The target is a DUF6152 family protein from Microvirga: MKYPLFGLFFSGALLTGGIAVAHHGWGSYDAARPISITSNVQRTSWENPHVTVVVSHQNKSWDAVLAPPFRMSARGLNPDLIKPGTPVQLEGYPSTRTDTEMRAERIIVGGKTYELR

The starting binder is an antibody Fv: VH: DVQLQESGPSLVKPSQTLSLTCSVTGDSITNNFWSWIRKFPGNRLEYMGFVDEDGDTYYNPSLKSRISITRDTSKNQYYLDLNSVTTEDTATYYCANGGLEYWGQGTLVTVSA VL: DIVLTQSPATLSVTPGNSVSLSCRASQSVSIGLHWYQQKSHESPRLLIKYTDELLSGIPSRFSGSGSGTDFTLSINSVETEDFGMYFCQQSDSLPFTFGGGTKLEIK

The site on the target consists mostly of loops. One runs from His23 to Gly27 and another from Trp46 to His50. They are joined by Pro68, the helical residues Pro69, Phe70, Ser73 and Pro79, and Arg103 from a strand.

All structures and outcomes here are computed predictions, and none is measured in an assay. Binder residues are marked VH or VL, with sequential numbering along each chain. Each mutant is made from, and compared with, the baseline, meaning the best design so far.

## Mutant 1

In which direction does VH F33V shift affinity for the target? Downward; predicted affinity drops sharply.

In CDR-H1, VH Phe33 rests against target Pro49, Pro68 and Phe70. The valine mutant cannot be placed reliably, so its contacts are unknown. Valine is hydrophobic too, but probably too short to replace a ring spanning this patch. The starting design remains the baseline.

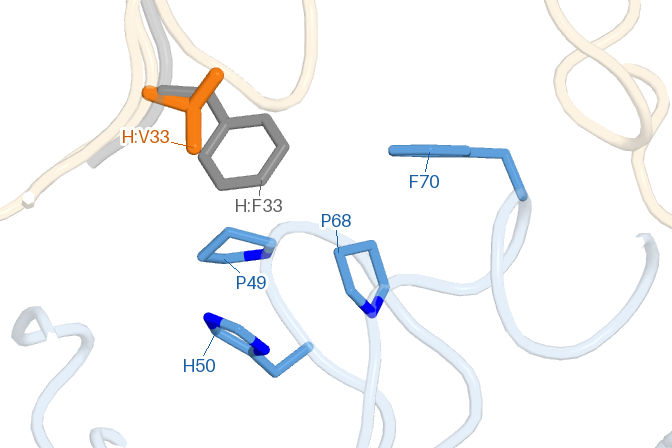
VH F33V is overlaid on the earlier pose near target Pro49, His50, Pro68 and Phe70, with the old side chain gray, the new one orange and target residues blue. Throughout, dashed lines are the polar contacts of just the one model drawn; only those that persist from model to model count as bonds in the text.

## Mutant 2

If VH G98F + VL D92N were made, would binding suffer? No, predicted binding would improve greatly, and this becomes the baseline.

In CDR-H3, VH Gly98 only grazes target Asn48, whereas phenylalanine lies against Asn48, Pro49 and Phe70. In CDR-L3, VL Asn92 keeps the aspartate's hydrogen bond to target Ser73. Elsewhere, VH Phe33 gains contact with target His50, VL Lys49 loses its salt bridge to target Glu47, and VL Tyr50 loses its hydrogen bond to the target's Asn48 backbone. Filling a gap with a ring plausibly helps, but this mutant alone cannot separate the two mutations.

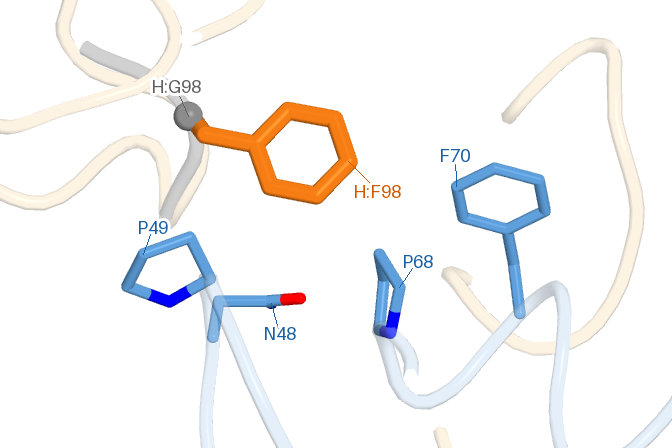
VH G98F is shown with target Asn48, Pro49, Pro68 and Phe70.

## Mutant 3

Does VH E53H disrupt association with the target? Yes, modelled association is badly disrupted.

In the baseline, VH Glu53 of CDR-H2 touches target His23, His24 and His50, hydrogen-bonds to His50 and forms a salt bridge with Arg103. Histidine keeps the packing and hydrogen bond and adds target Gly25, but loses the salt bridge. The binder also shifts, parting VH Phe33 from target His50 and VL Ile31 from target Pro79. The missing negative charge is a likely cause.

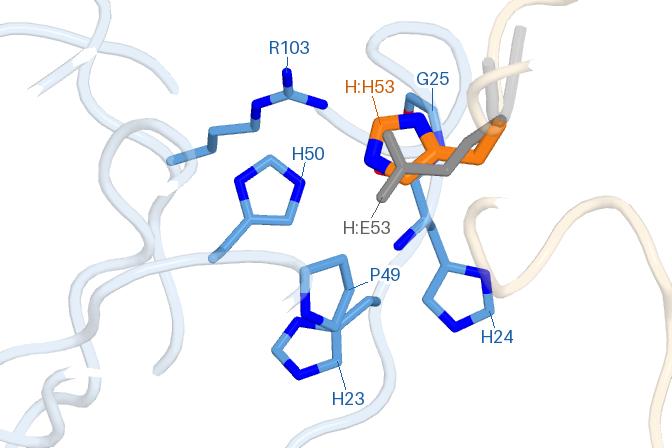
VH E53H is shown with target His23, His24, Gly25, His50 and Arg103.

## Mutant 4

What happens to affinity when VH N32G + VH E53Y is introduced? Predicted affinity falls steeply.

VH Asn32 in CDR-H1 only brushes target His23 and Pro49, while VH Glu53 engages the target's histidines and Arg103. No dependable pose emerges for the mutant. Tyrosine is bulky and uncharged, and glycine may loosen its loop, but the blame cannot be divided between them.

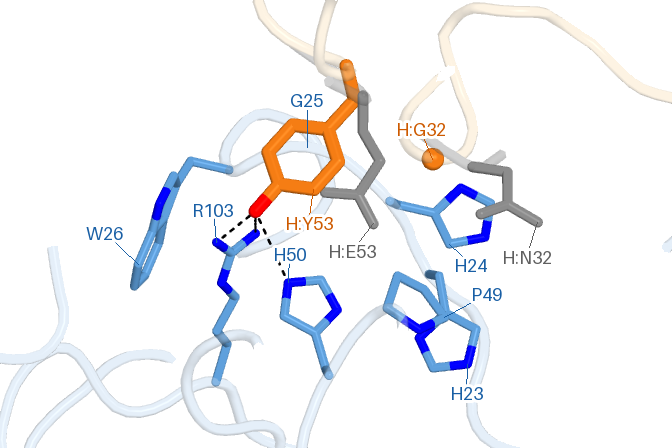
VH N32G + VH E53Y is shown with target His23, His24, Pro49, His50 and Arg103.

## Mutant 5

Any binding penalty from VH N32D + VH F98G? Yes, a penalty is predicted.

VH Asp32 makes only glancing contact with target Pro49. Glycine at VH 98 gives up the ring's packing against target Asn48, Pro49 and Phe70, retaining just a light touch on Asn48. VH Phe33 trades target His50 for Phe70, and VH Asn31 loses its hydrogen bond to target His24. The missing ring is the likelier cause, although both positions change together. The baseline stands.

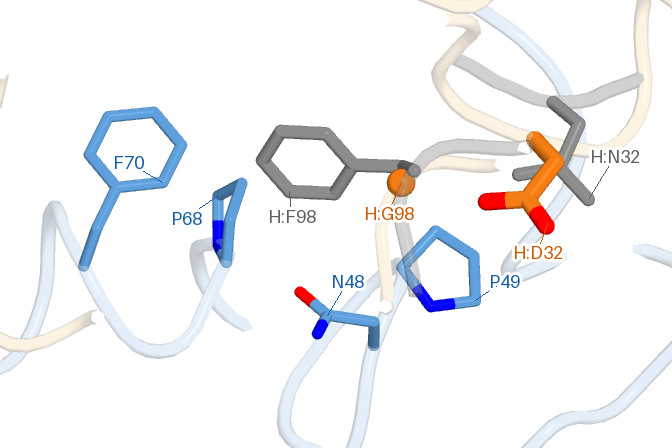
VH N32D + VH F98G is shown with target Asn48, Pro49, Pro68 and Phe70.

## Mutant 6

After VH E53V, does the binder attach better than before? No, it is predicted to attach far less well.

Valine fits against target His23, His24, Gly25 and His50, but cannot make the glutamate's hydrogen bond or salt bridge. VL Tyr50 also loses its hydrogen bond to target Asn48. Neighbouring VH Asp54 takes over the pairing with target Arg103 without rescuing the design. Together with the histidine result, this suggests that the site favors a carboxylate placed to reach both His50 and Arg103.

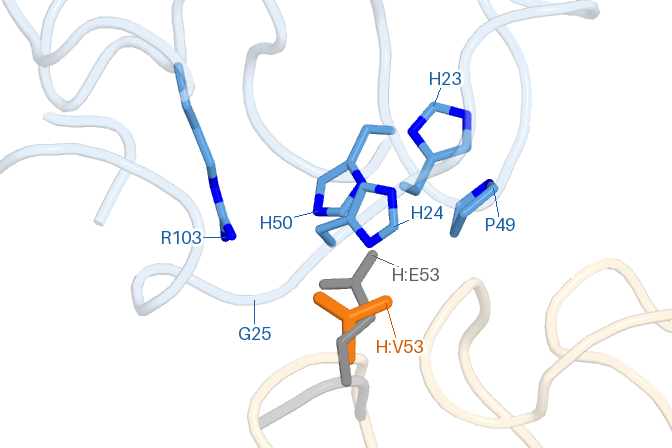
VH E53V is shown with target His23, His24, Gly25, His50 and Arg103.

## Mutant 7

Which way does VH F98Y move affinity? Downward; computed affinity drops a long way.

Tyrosine meets the same target residues as phenylalanine: Asn48, Pro49 and Phe70. However, the binder changes position, and VH Phe33 loses target His50 while VL Lys49 regains its salt bridge to target Glu47. The added hydroxyl may be hard to accommodate in a snug space, though the contacts do not fully explain so large a loss.

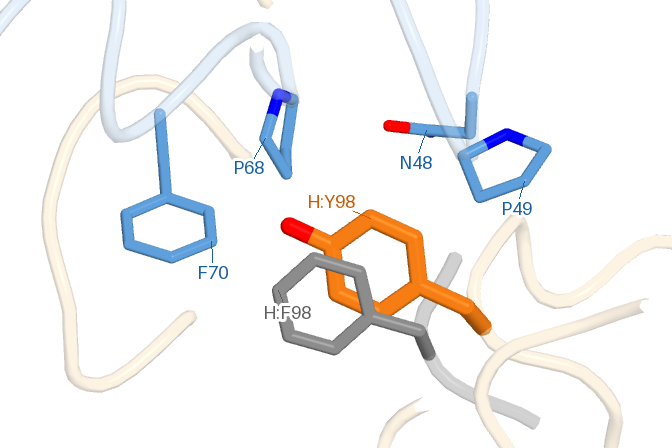
VH F98Y is shown with target Asn48, Pro49, Pro68 and Phe70.

## Mutant 8

If VH F98W were made, would binding suffer? Yes, it is expected to suffer severely.

With tryptophan replacing the ring that meets target Asn48, Pro49 and Phe70, the complex has no trustworthy arrangement. The larger double ring may not fit. Since glycine and tyrosine also fare worse, this spot seems to suit phenylalanine's particular size and nonpolar edge.

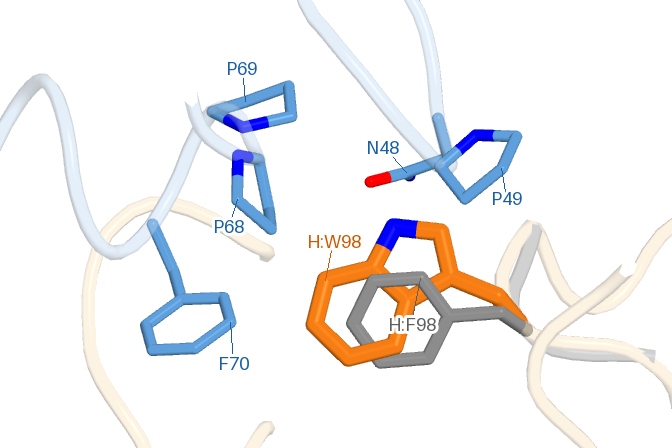
VH F98W is overlaid on the earlier pose near target Asn48, Pro49, Pro68, Pro69 and Phe70.

## Mutant 9

Does VL N92D disrupt association? No, predicted association is essentially unaffected, and the baseline keeps asparagine.

Amide and acid both hydrogen-bond to target Ser73, and the return of the salt bridge between VL Lys49 and target Glu47 brings no evident benefit. This mutant differs from the start only by VH G98F, so that mutation accounts for the gain in mutant 2.

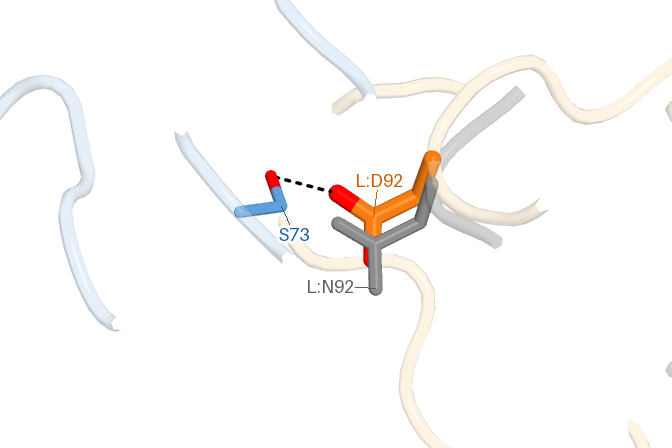
VL N92D is shown with target Ser73.

## Mutant 10

What happens to affinity when VH N32D is introduced alone? Predicted affinity rises, and the mutation joins the baseline.

Where asparagine skims target His23 and Pro49, aspartate settles against Pro49. No new salt bridge or hydrogen bond appears, so a closer fit may be responsible, and the role of the charge is unclear. The result also pins the penalty in mutant 5 on the removal of VH Phe98.

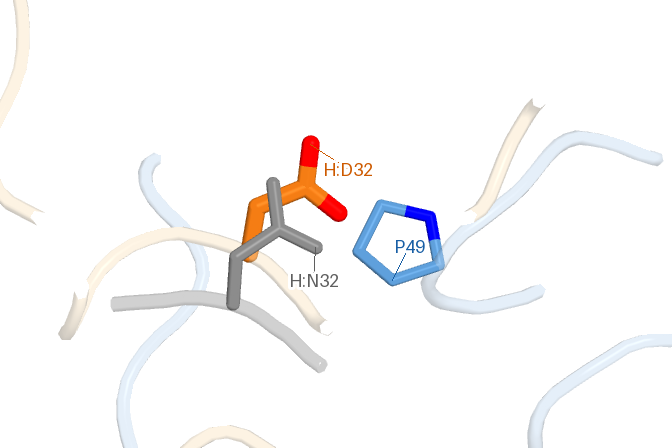
VH N32D is shown with target Pro49.

## Mutant 11

Any binding penalty from VL Y50W? None; the prediction is a bonus, and this mutant becomes the baseline.

In CDR-L2, VL Tyr50 leans on target Trp46 and hydrogen-bonds to Asn48. Tryptophan gives up that bond but spreads across target Trp46, Glu47 and Pro69, with hydrogen bonds to Glu47 and the Trp46 backbone. Its broader ring system, which carries a hydrogen-bond donor, probably suits this partly polar surface.

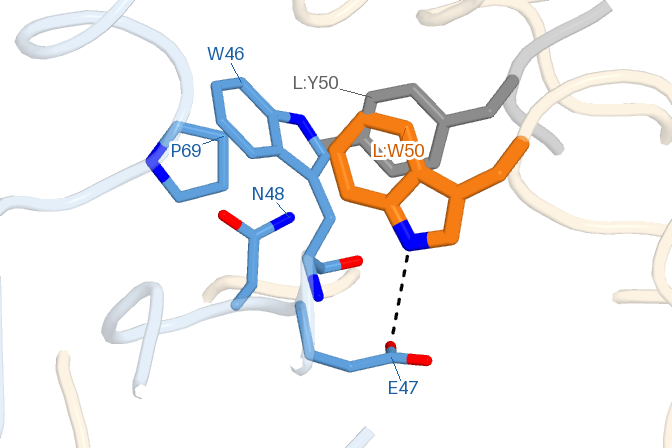
VL Y50W is shown with target Trp46, Glu47, Asn48 and Pro69.

## Mutant 12

After VH D54I + VH Y102I, does the binder attach better? No, it is expected to attach less well, so neither mutation is kept.

In CDR-H2, VH Ile54 still touches target Gly25 but lacks the aspartate's hydrogen bond to the Trp26 backbone. In CDR-H3, VH Ile102 reaches target Tyr3, whereas the tyrosine it replaces has no stable contact. Meanwhile VH Asn31 loses its hydrogen bond to target His24, and VH Glu53 loses both packing and hydrogen bonding with target His50. Damage to this polar network is a plausible cause, but neither mutation is tested alone.

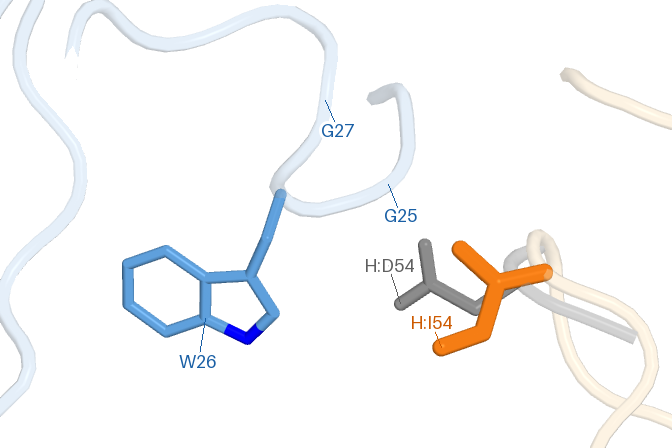
VH D54I is shown with target Gly25, Trp26 and Gly27.

## Mutant 13

In which direction does VH E101D shift affinity? Neither; predicted affinity is about the same, and glutamate stays.

This CDR-H3 position has no lasting contact with the target in either form. The pose moves, but shortening the side chain apparently removes nothing on which the interface depends.

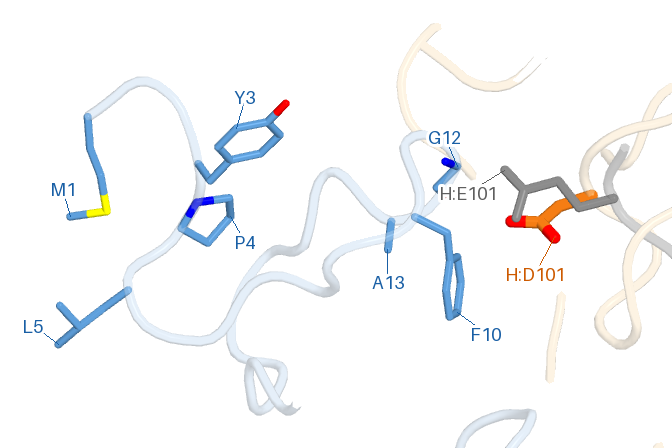
VH E101D is shown with target Met1, Tyr3, Pro4, Leu5 and Phe10.

## Mutant 14

If VH E101Q were made, would binding suffer? No, computed binding would hold steady, leaving the baseline unchanged.

Glutamine keeps the glutamate's length without its charge, and likewise finds no consistent partner on the target. Neither modest change at VH 101 seems to matter.

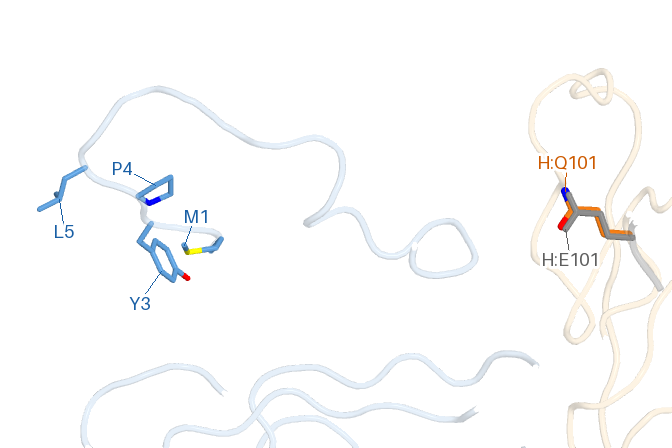
VH E101Q is shown with target Met1, Tyr3, Pro4 and Leu5.

## Mutant 15

With VH Asp32 and VL Trp50 now present, does VH F98Y disrupt association? Yes, modelled association is again strongly disrupted.

Tyrosine retains the contacts with target Asn48, Pro49 and Phe70, and once more the binder is displaced. The same result in a second background strengthens the inference that the hydroxyl is poorly tolerated.

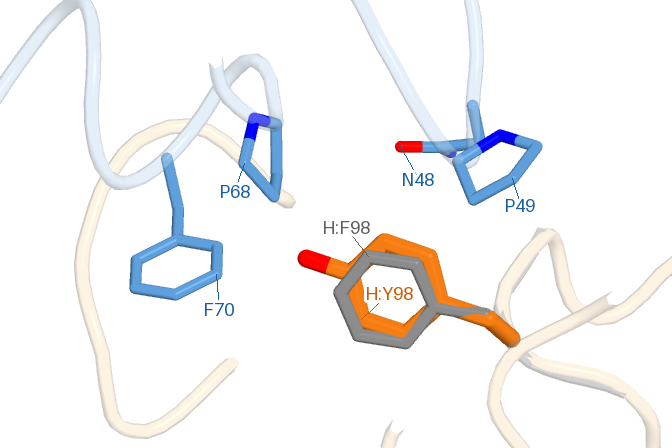
VH F98Y is shown with target Asn48, Pro49, Pro68 and Phe70, with the earlier binder overlaid on the new pose.

## Mutant 16

What happens to affinity with VH Y102W + VL S91D? Predicted affinity holds roughly steady, and neither mutation is carried forward.

Neither aromatic residue at VH 102 engages the target consistently. In CDR-L3, VL Ser91 scarcely reaches target Phe70, while aspartate hydrogen-bonds to target Asn48, which VL Trp50 now touches too. The cost of stripping water from a carboxylate may offset these additions, but the contacts leave that unsettled.

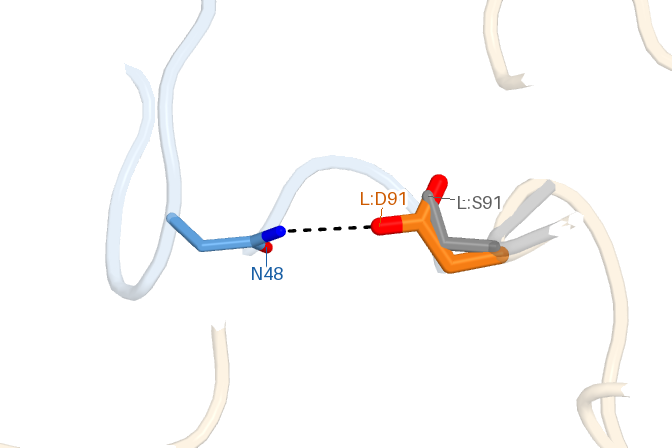
VL S91D is shown with target Asn48.

## What the target favors

The best design is mutant 11, which carries VH N32D + VH G98F + VL Y50W + VL D92N. Its interface is modelled with confidence, and its predicted binding is far better than that of the starting design.

Its sequence is: VH: DVQLQESGPSLVKPSQTLSLTCSVTGDSITNDFWSWIRKFPGNRLEYMGFVDEDGDTYYNPSLKSRISITRDTSKNQYYLDLNSVTTEDTATYYCANFGLEYWGQGTLVTVSA VL: DIVLTQSPATLSVTPGNSVSLSCRASQSVSIGLHWYQQKSHESPRLLIKWTDELLSGIPSRFSGSGSGTDFTLSINSVETEDFGMYFCQQSNSLPFTFGGGTKLEIK

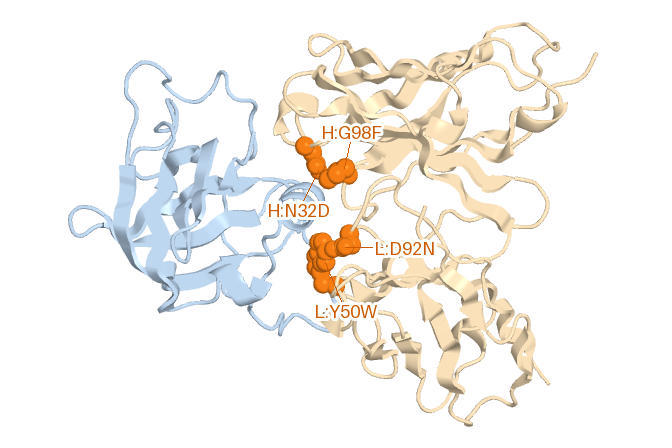
The final complex shows the target in pale blue and the binder in pale orange, with side chains that differ from the start as orange spheres.

The predictions favor well-fitted aromatic rings around target Pro49 and Phe70. Phenylalanine is preferred at both VH 33 and VH 98, with aspartate at VH 32 adding contact to Pro49. VH Phe50, VL Leu94 and VL Phe96 also surround target Phe70, though none is varied here. At VL 50, tryptophan is favored over tyrosine for covering target Trp46, Glu47 and Pro69.

On the polar side, the predictions favor glutamate at VH 53 to engage target His50 and Arg103 and, less certainly, aspartate at VH 54 for the target's Trp26 backbone. VL 92 serves target Ser73 as either asparagine or aspartate, and VH 101 tolerates conservative changes.

The changes they count against are shrinking VH Phe33, removing, enlarging or hydroxylating the ring of VH Phe98, and replacing VH Glu53 with a side chain that lacks its carboxylate.